# Mutating a minibinder against an ArsR-family regulator

The target is a bacterial DNA-binding transcriptional regulator of the ArsR family.

Target sequence: MAKCSDGNDGDAELDRMFRALADGTRRAMVARLANGPASVSQLAEPFGMALPTVVQHLRVLEEARIVSSEKVGRVRTYQLVPDALVPANAWIVAHRRPQERKLDRLGDYLTNQHTQED

Starting binder sequence: SDEAIERAILAMLDAAKEYPVSGPKSQDAGMDVLIEFLEENPGISDDAPNAIWAEFVRRFKAMKAQ

In silico complex, binder last:
């Protein structure tokens, strides 16, 4: 355990995730799936695009392990992978400037002050 | 190839045949077959999925009109 050997897998996973989210339609699909699973036709309805185009977006999200699919009866249903976005969020949070982290601690103090009174 | 595309369209029609035209059930059934075909044929042109889908829809509507 003295050598760092795993960083390349994490970087490749983050690259796929950020590339997948670098599209407004795919972010809207993620937002819709956050409210529950959906079939291809259900996902396509608000976008007004051809179903194969919706599937290509879903394939990009699936390759990035943000969504997964399964057959539920006779229909393929897509859902968010649990905690799929945690690595990207962790990377964003970890790379704020030190001054920005100090402001967050002030916000946490003020919130915890209210929570303690309860 | 053209033969593989034709077989895919026929399988899509078979999967959708028991459902109403233009409904979500026929669309999802046909699309599931198309998804499997695309997974098996990753080198297919970017235009092919839309063309295959359009031809499926055209044939499905014709089948149901009779």
């Amino acid at each position: 355990m003295a050598k760092c050997s795993d960083g390349n897998d994490g970087d490749a996973e983050l690259d796929r995730m950020f590339r997948a989210l670098a599209d407004g339609t795919r972010r809207a699909m993620v937002a819709r799936l956050a409210n529950g699973p959906a079939s291809v036709s259900q996902l396509a309805e608000p976008f007004g695009m051809a179903l194969p185009t919706v599937v290509q977006h879903l394939r990009v999200l699936e390759e990035a392990r943000i969504v997964s699919s399964e057959k539920v009866g006779r229909v393929r249903t897509y859902q968010l992978v649990p905690d799929a976005l945690v690595p990207a969020n962790a990377w964003i949070v970890a790379h704020r400037r030190p001054q920005e982290r100090k402001l967050d601690r002030l916000g946490d103090y003020l919130t915890n002050q209210h929570t303690q009174e309860d | 190839s053209d033969e593989a595309i034709e077989r895919a369209i026929l399988a899509m029609l078979d999967a959708a045949k028991e459902y109403p035209v233009s409904g979500p059930k026929s669309q999802d059934a046909g699309m599931d077959v198309l998804i499997e075909f695309l997974e098996e044929n990753p080198g297919i042109s970017d235009d092919a999925p839309n063309a295959i889908w359009a031809e499926f829809v055209r044939r499905f509507k014709a089948m149901k009109a009779q």

All structures and changes in binding described here are computed predictions, not laboratory measurements.

## Step 1

Problem: How does the starting binder respond to E39D+D46Q, which shortens an acid in helix 2 and replaces one in helix 3 with an amide?

Solution: The pair comes out ahead in the prediction and becomes the best design so far. Neither original residue has a stable target contact. Now D39 forms a salt bridge with target R59, while Q46 grazes target Q56. The new charge pairing is a plausible cause, though the two mutations are not tested separately.

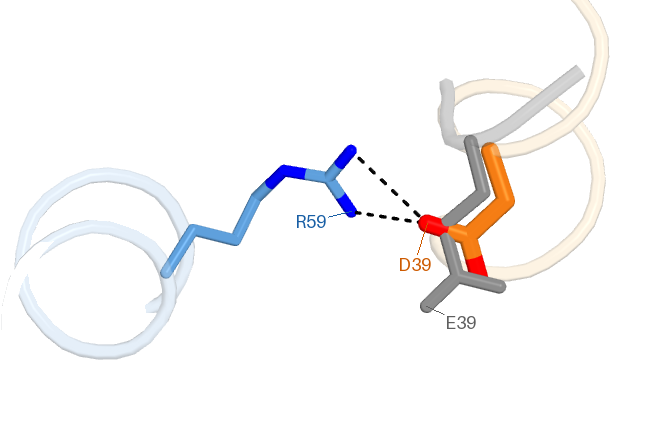
E39D beside target R59, with the old side chain in gray, the new one in orange and the target in blue. Each close-up shows one of several predicted models, with close polar atoms joined by dashes; only those that persist from model to model count as bonds in the text.

## Step 2

Problem: What happens with W53V, which puts a small branched side chain in the binder's helix 3?

Solution: W53V comes out behind in the prediction and is dropped. Tryptophan rests against target L51 and P52, whereas valine reaches only P52. Other contacts shift too, with binder M31 losing target P52 and binder Q27 gaining target L51. Valine is probably too small to cover this nonpolar patch.

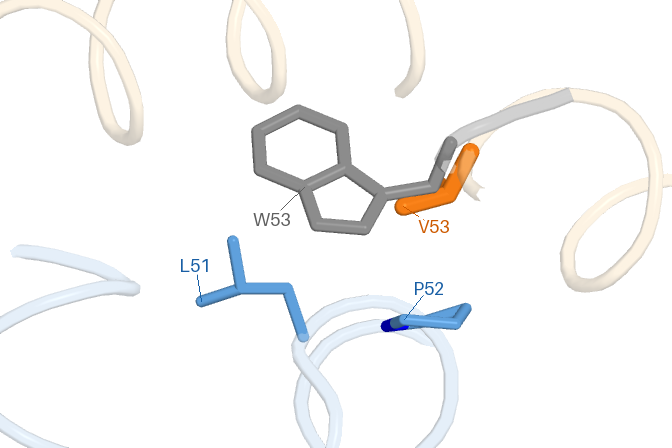
W53V with target L51 and P52.

## Step 3

Problem: How does I35F+L38N, a ring and an amide on neighboring turns of binder helix 2, compare with the best design so far?

Solution: In the prediction it falls behind, so neither mutation stays. F35 retains isoleucine's packing against target V55 and R76, and adds packing and a backbone hydrogen bond to target R59. However, N38 gives up leucine's light touch on R59, and binder M31 loses target V40. The ring may disturb the nearby fit, but its effect cannot be separated from that of L38N.

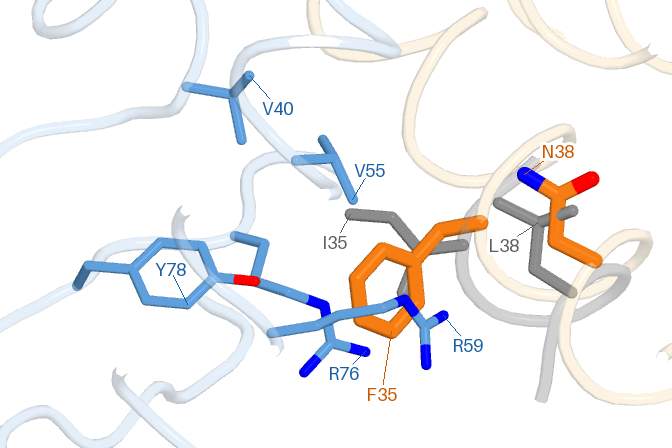
I35F+L38N among target V40, V55, R59, R76 and Y78.

## Step 4

Problem: What does N50D+W53Y do in the binder's helix 3?

Solution: The predicted result is about level, and the pair is not adopted. Like tryptophan, Y53 covers target L51 and P52, and D50 skims target P52 and T53 just as asparagine does. Binder M31 loses target V40 without an evident net cost. Set beside step 2, this suggests that a smaller aromatic ring can do a job at position 53 that valine cannot.

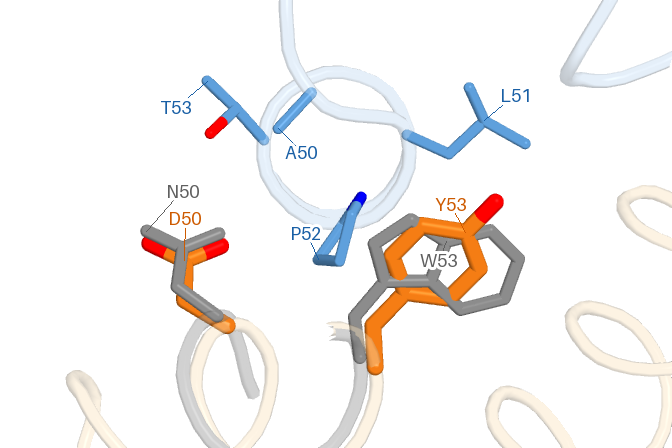
N50D+W53Y near target A50, L51, P52 and T53.

## Step 5

Problem: D28T exchanges an acid in binder helix 2 for a branched side chain bearing a hydroxyl. What follows?

Solution: This mutation comes out far behind in the prediction and is discarded. D28 hydrogen-bonds to target S39 and S41, including the backbone of S41, and lies against S41 and V75. With threonine, the binder cannot be placed reliably on the target. A carboxylate can accept several hydrogen bonds at once, an arrangement that a lone hydroxyl probably cannot reproduce.

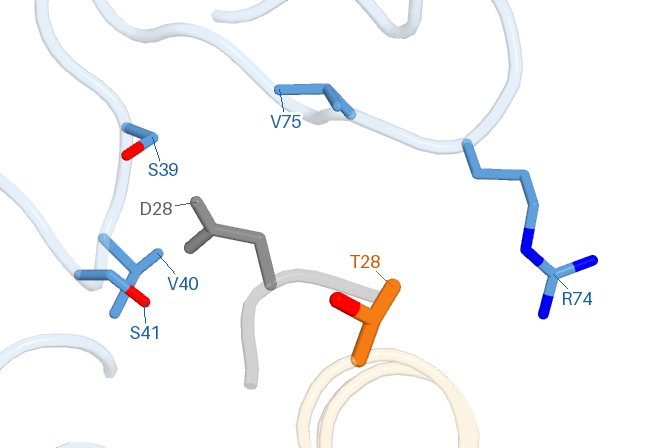
D28T with target S39, V40, S41, R74 and V75.

## Step 6

Problem: Where does E18V+Q27N+I35R, spanning a binder loop and helix 2, leave the design?

Solution: It finishes roughly even in the prediction, and the best design so far stands. V18 replaces a salt bridge to target R74 with packing, while N27 brushes target L51 but no longer S41. R35 leaves target V55, forms a salt bridge with target E62 and hydrogen-bonds to target Y78, but also brings its positive charge close to target R76. These gains and losses may cancel.

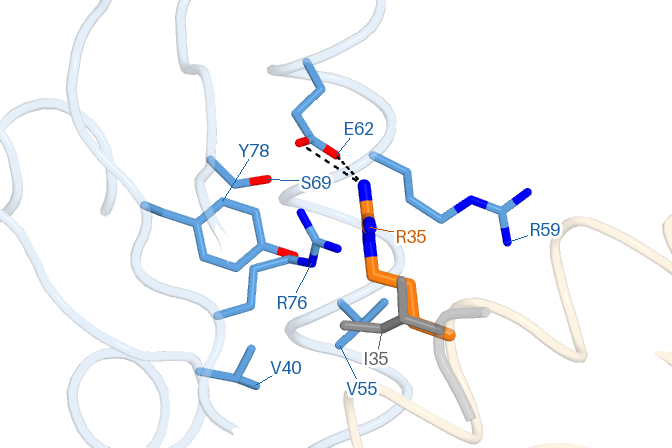
I35R amid target residues including V55, E62, R76 and Y78.

## Step 7

Problem: What is the effect of A15Y+D28F, which adds aromatic rings to binder helices 1 and 2?

Solution: The prediction puts this variant far behind, and it is set aside. Beforehand, the backbone of A15 hydrogen-bonds to target R74, and D28 engages target S39 and S41. Afterward, the modelled complex is too uncertain to interpret. Phenylalanine cannot supply aspartate's hydrogen bonds, so step 5 makes D28F a likely cause, although A15Y may contribute.

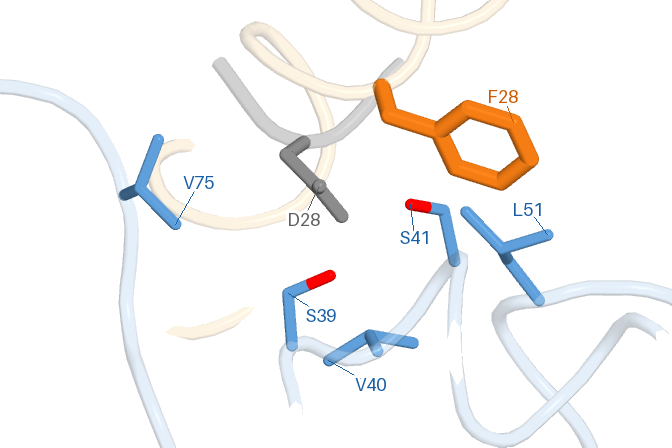
D28F, with the variant laid onto the earlier design's pose, near target S39, S41 and V75.

## Step 8

Problem: How does the binder fare with D32Y+Q46T, in helices 2 and 3?

Solution: It comes out far behind in the prediction, and both mutations are rejected. D32 forms salt bridges with target K71 and R76, while Q46 only grazes target Q56. The variant has no dependable docked arrangement. Lost charge, tyrosine's bulk or the change at position 46 could each be responsible, and this step alone cannot distinguish them.

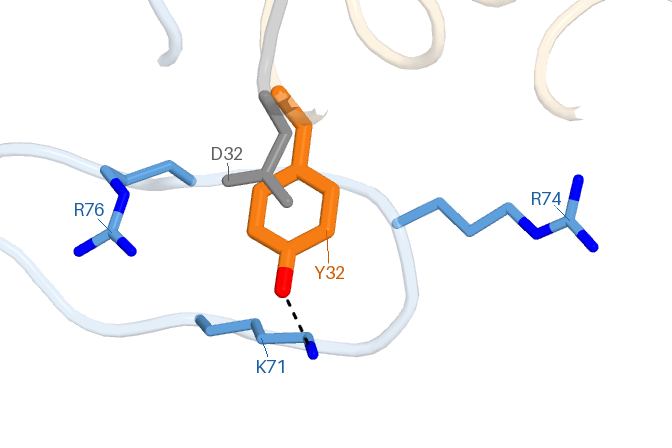
D32Y beside target K71, R74 and R76.

## Step 9

Problem: E18D+D32S shortens an acid in the binder's loop and puts serine in helix 2. What is the result?

Solution: The pair comes out far ahead in the prediction and is carried forward. D18 has only a slight contact with target R74 in place of glutamate's salt bridge. S32 gives up the bridges to target K71 and R76, lightly touching those residues along with R74 and V75. Elsewhere, binder Q27 settles against target L51.

These contacts do not explain so large a gain. They do show that charge at position 32 is dispensable in the prediction, which makes bulk a likelier problem than lost charge in step 8.

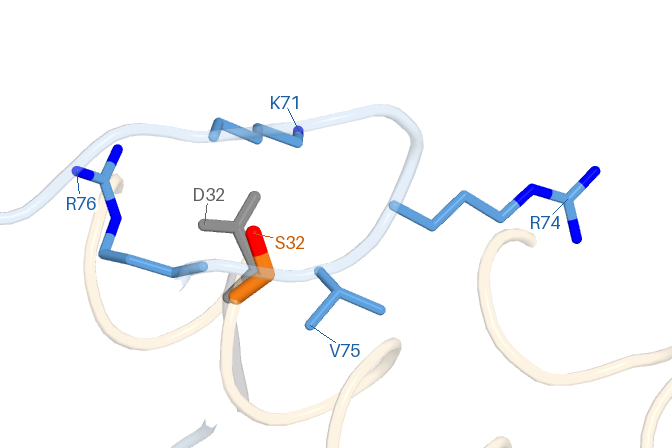
D32S with target K71, R74, V75 and R76.

## Step 10

Problem: What comes of L38Q+P49S+W53F, across binder helices 2 and 3?

Solution: Together they move ahead in the prediction, giving a new best design so far. Q38 hydrogen-bonds to target R59, which leucine only brushes. S49, like proline, just reaches target P52, and F53 preserves the packing against target L51 and P52. The backbone of binder I35 also gains a hydrogen bond to R59, and binder Q46 meets target Q56 more closely, while binder Q27 loses its packing on L51. An amide plausibly suits arginine better than leucine does, but the credit belongs to the whole set.

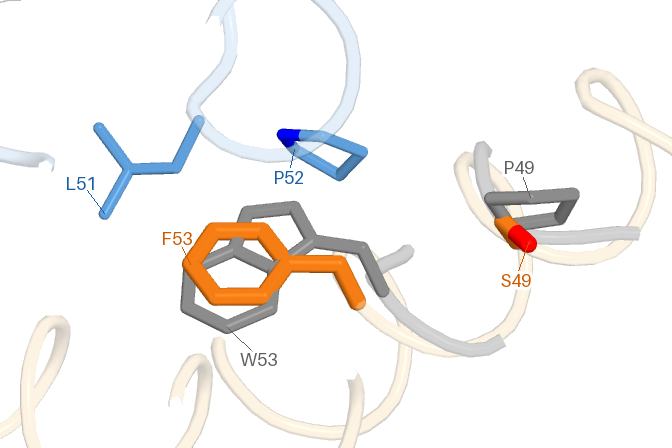
P49S+W53F next to target L51 and P52.

## Step 11

Problem: Does G23D, in a binder loop, make a difference?

Solution: G23D comes out ahead in the prediction and is kept. Neither glycine nor aspartate makes a lasting contact with the target, so contacts offer no explanation. Aspartate might restrict the loop's flexibility or complement the target's basic residues from a distance, but both ideas are conjecture.

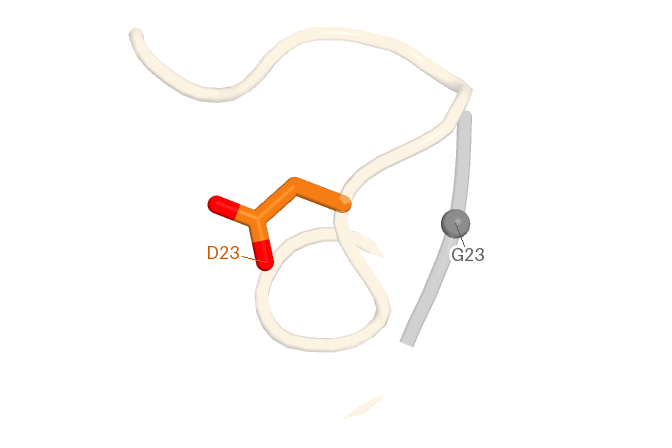
G23D, with no target residue close enough to be drawn.

## Step 12

Problem: D39L+N50D removes an acid from binder helix 2 and adds one to helix 3. How does that trade fare?

Solution: The variant lands behind in the prediction and is not retained. L39 loses the salt bridge to target R59, and the backbone hydrogen bond from binder I35 to R59 disappears too. D50 remains at the fringe of target P52 and T53. Since N50D is part of a level result in step 4, the losses at R59 are the likelier cause.

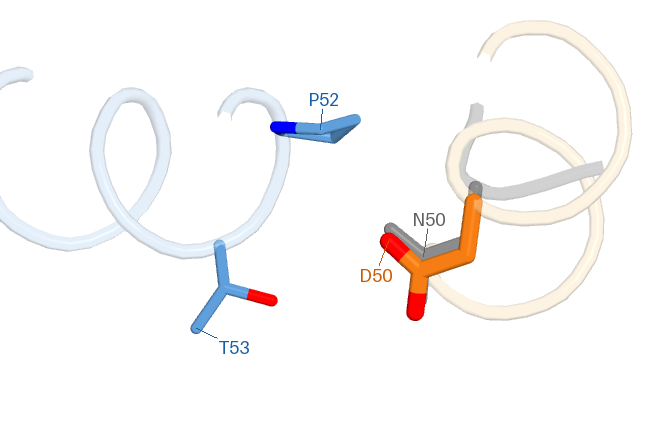
N50D near target P52 and T53.

## Step 13

Problem: What happens when binder helix 3 takes S49R+F53I?

Solution: The design comes out far behind in the prediction, so S49 and F53 stay. R49 trades a light touch on target P52 for a hydrogen bond to target Q56, but sits near the like charge of target R59. I53 holds P52 and loses target L51, as valine does in step 2. Despite some new contacts elsewhere, binder M31 and I35 both lose target V55, and M31 also loses P52. Repulsion and poorer nonpolar coverage may both contribute.

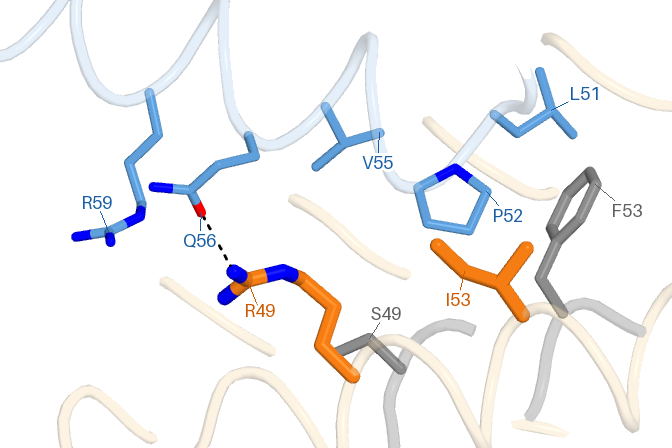
S49R+F53I among target L51, P52, V55, Q56 and R59.

## Step 14

Problem: How does M31I, a swap of flexible methionine for branched isoleucine in binder helix 2, turn out?

Solution: The prediction is essentially unchanged, and methionine remains. Both side chains nestle against target V40, L51, P52 and V55. This patch appears to need a medium-sized hydrophobic residue, with no particular demand for sulfur.

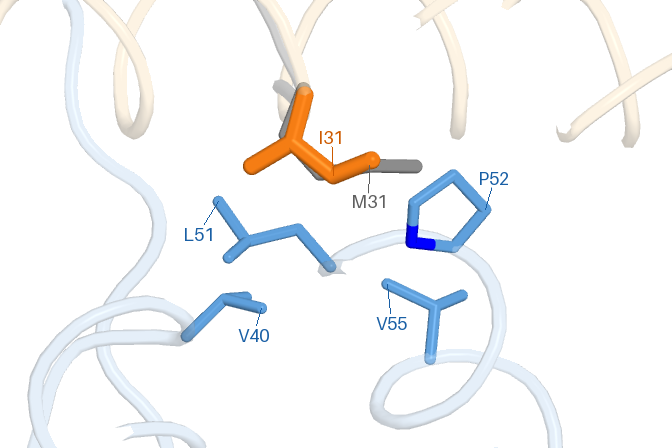
M31I against target V40, L51, P52 and V55.

## Step 15

Problem: What does Q38E+F53W do by adding a charge to binder helix 2 and restoring the larger ring in helix 3?

Solution: It draws about level in the prediction and is not taken forward. E38 turns the hydrogen bond with target R59 into a salt bridge, and W53 covers target L51 and P52 as phenylalanine does. Binder Q46 loses a hydrogen bond that it makes to the P52 backbone in the best design so far. With binder D39 already paired to R59, another acid may add little.

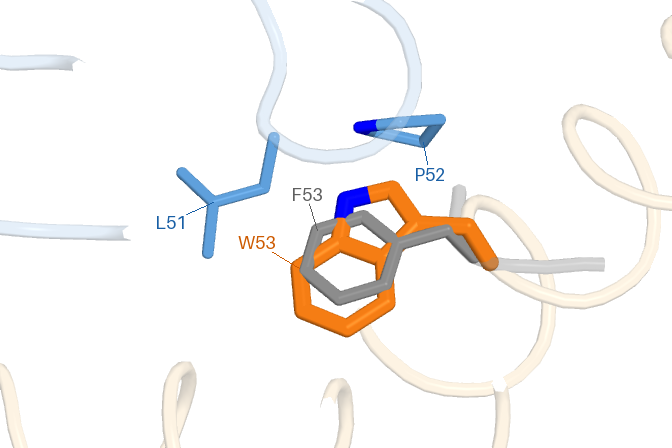
F53W beside target L51 and P52.

## Step 16

Problem: How does binder helix 2 respond to the aromatic mutations M31Y+S32W+I35W?

Solution: The trio comes out far behind in the prediction and is abandoned. In the best design so far, M31 and I35 share target V55 within a largely nonpolar patch, and S32 lightly touches target K71, R74 and R76. With the rings in place, no trustworthy binding arrangement emerges. Crowding is a reasonable inference, though no single mutation can be blamed.

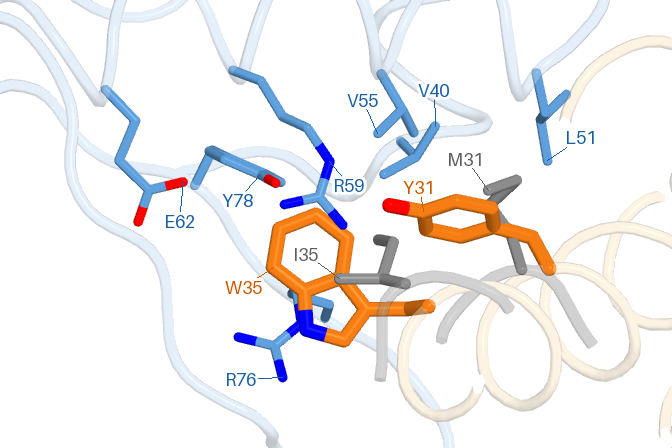
M31Y+I35W amid target residues including V40, L51, V55 and R76.

## Step 17

Problem: What follows from D18P+S32A, in the binder's loop and helix 2?

Solution: The predicted outcome is a near tie, so D18 and S32 are retained. D18, which by this stage forms a salt bridge with target R74, gives way to a proline that leans on R74, as binder Y19 now does too. A32 keeps serine's faint contacts with target K71, R74 and R76. Packing may compensate for the lost bridge, and small size seems more important than a hydroxyl at position 32.

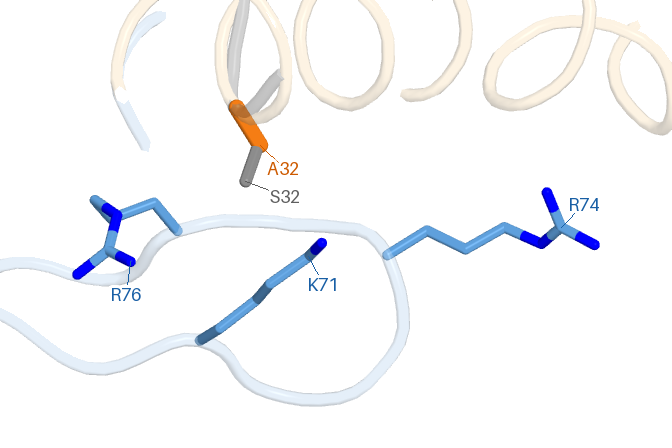
S32A with target K71, R74 and R76.

## Step 18

Problem: Where does D14A+D28V, replacing acids in binder helices 1 and 2, place the design?

Solution: It ends up far behind in the prediction and is discarded. D14 merely grazes target R74, whereas D28 supplies the hydrogen bonds to target S39 and S41. The variant's position on the target is uncertain. Valine's side chain cannot make those bonds, so D28V is the likelier cause, in line with steps 5 and 7.

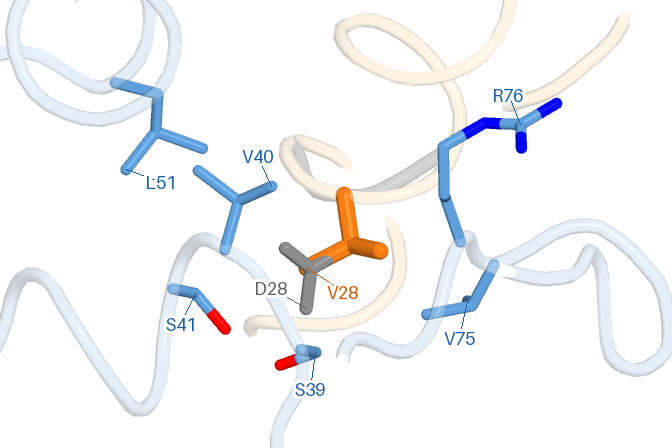
D28V, with the variant laid onto the earlier design's pose, near target S39, S41 and V75.

## What the predictions favor

The best design overall is the one from step 11. It carries E18D+G23D+D32S+L38Q+E39D+D46Q+P49S+W53F, comes out far ahead of the start in the prediction, and has a confidently modelled interface.

Final binder sequence: SDEAIERAILAMLDAAKDYPVSDPKSQDAGMSVLIEFQDENPGISQDASNAIFAEFVRRFKAMKAQ

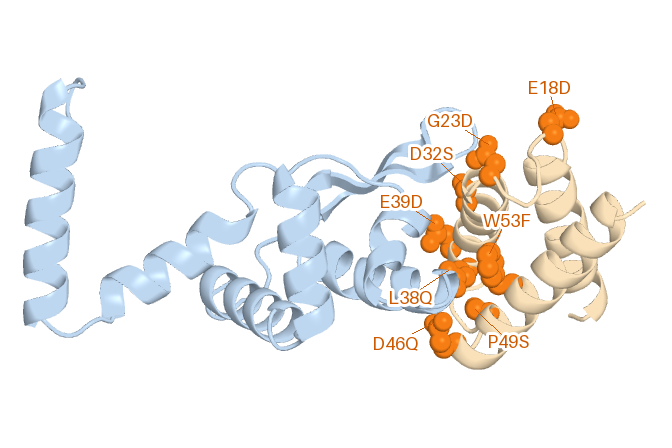
The final complex, with the target in pale blue, the binder in pale orange and side chains that differ from the start as orange spheres.

Binder helix 2 carries most of the interface. The predictions favor aspartate at position 28, hydrogen-bonded to target S39 and S41, and every variant that replaces it falls far behind. They favor methionine or isoleucine at 31 against target V40, L51, P52 and V55. Isoleucine suits position 35, against target V55 and R76, although arginine is tolerated in one combination. At 32, the leading variants have a small residue, serine or alanine.

In helix 3, the predictions favor an aromatic ring at 53 that spans target L51 and P52. Polar partners surround this core: binder Q38 and D39 meet target R59, binder E36 pairs with target K71, and binder Q46 reaches target Q56 and the P52 backbone. Binder D18 pairs with target R74 but appears replaceable, while aspartate at 23 is favored over glycine without any steady contact.

The predictions argue against replacing D28 or putting valine or isoleucine at 53. On the less direct evidence of combined mutations, they also disfavor bulky rings at 31, 32 and 35, loss of the acid at 39, and a positive charge at 49 beside target R59.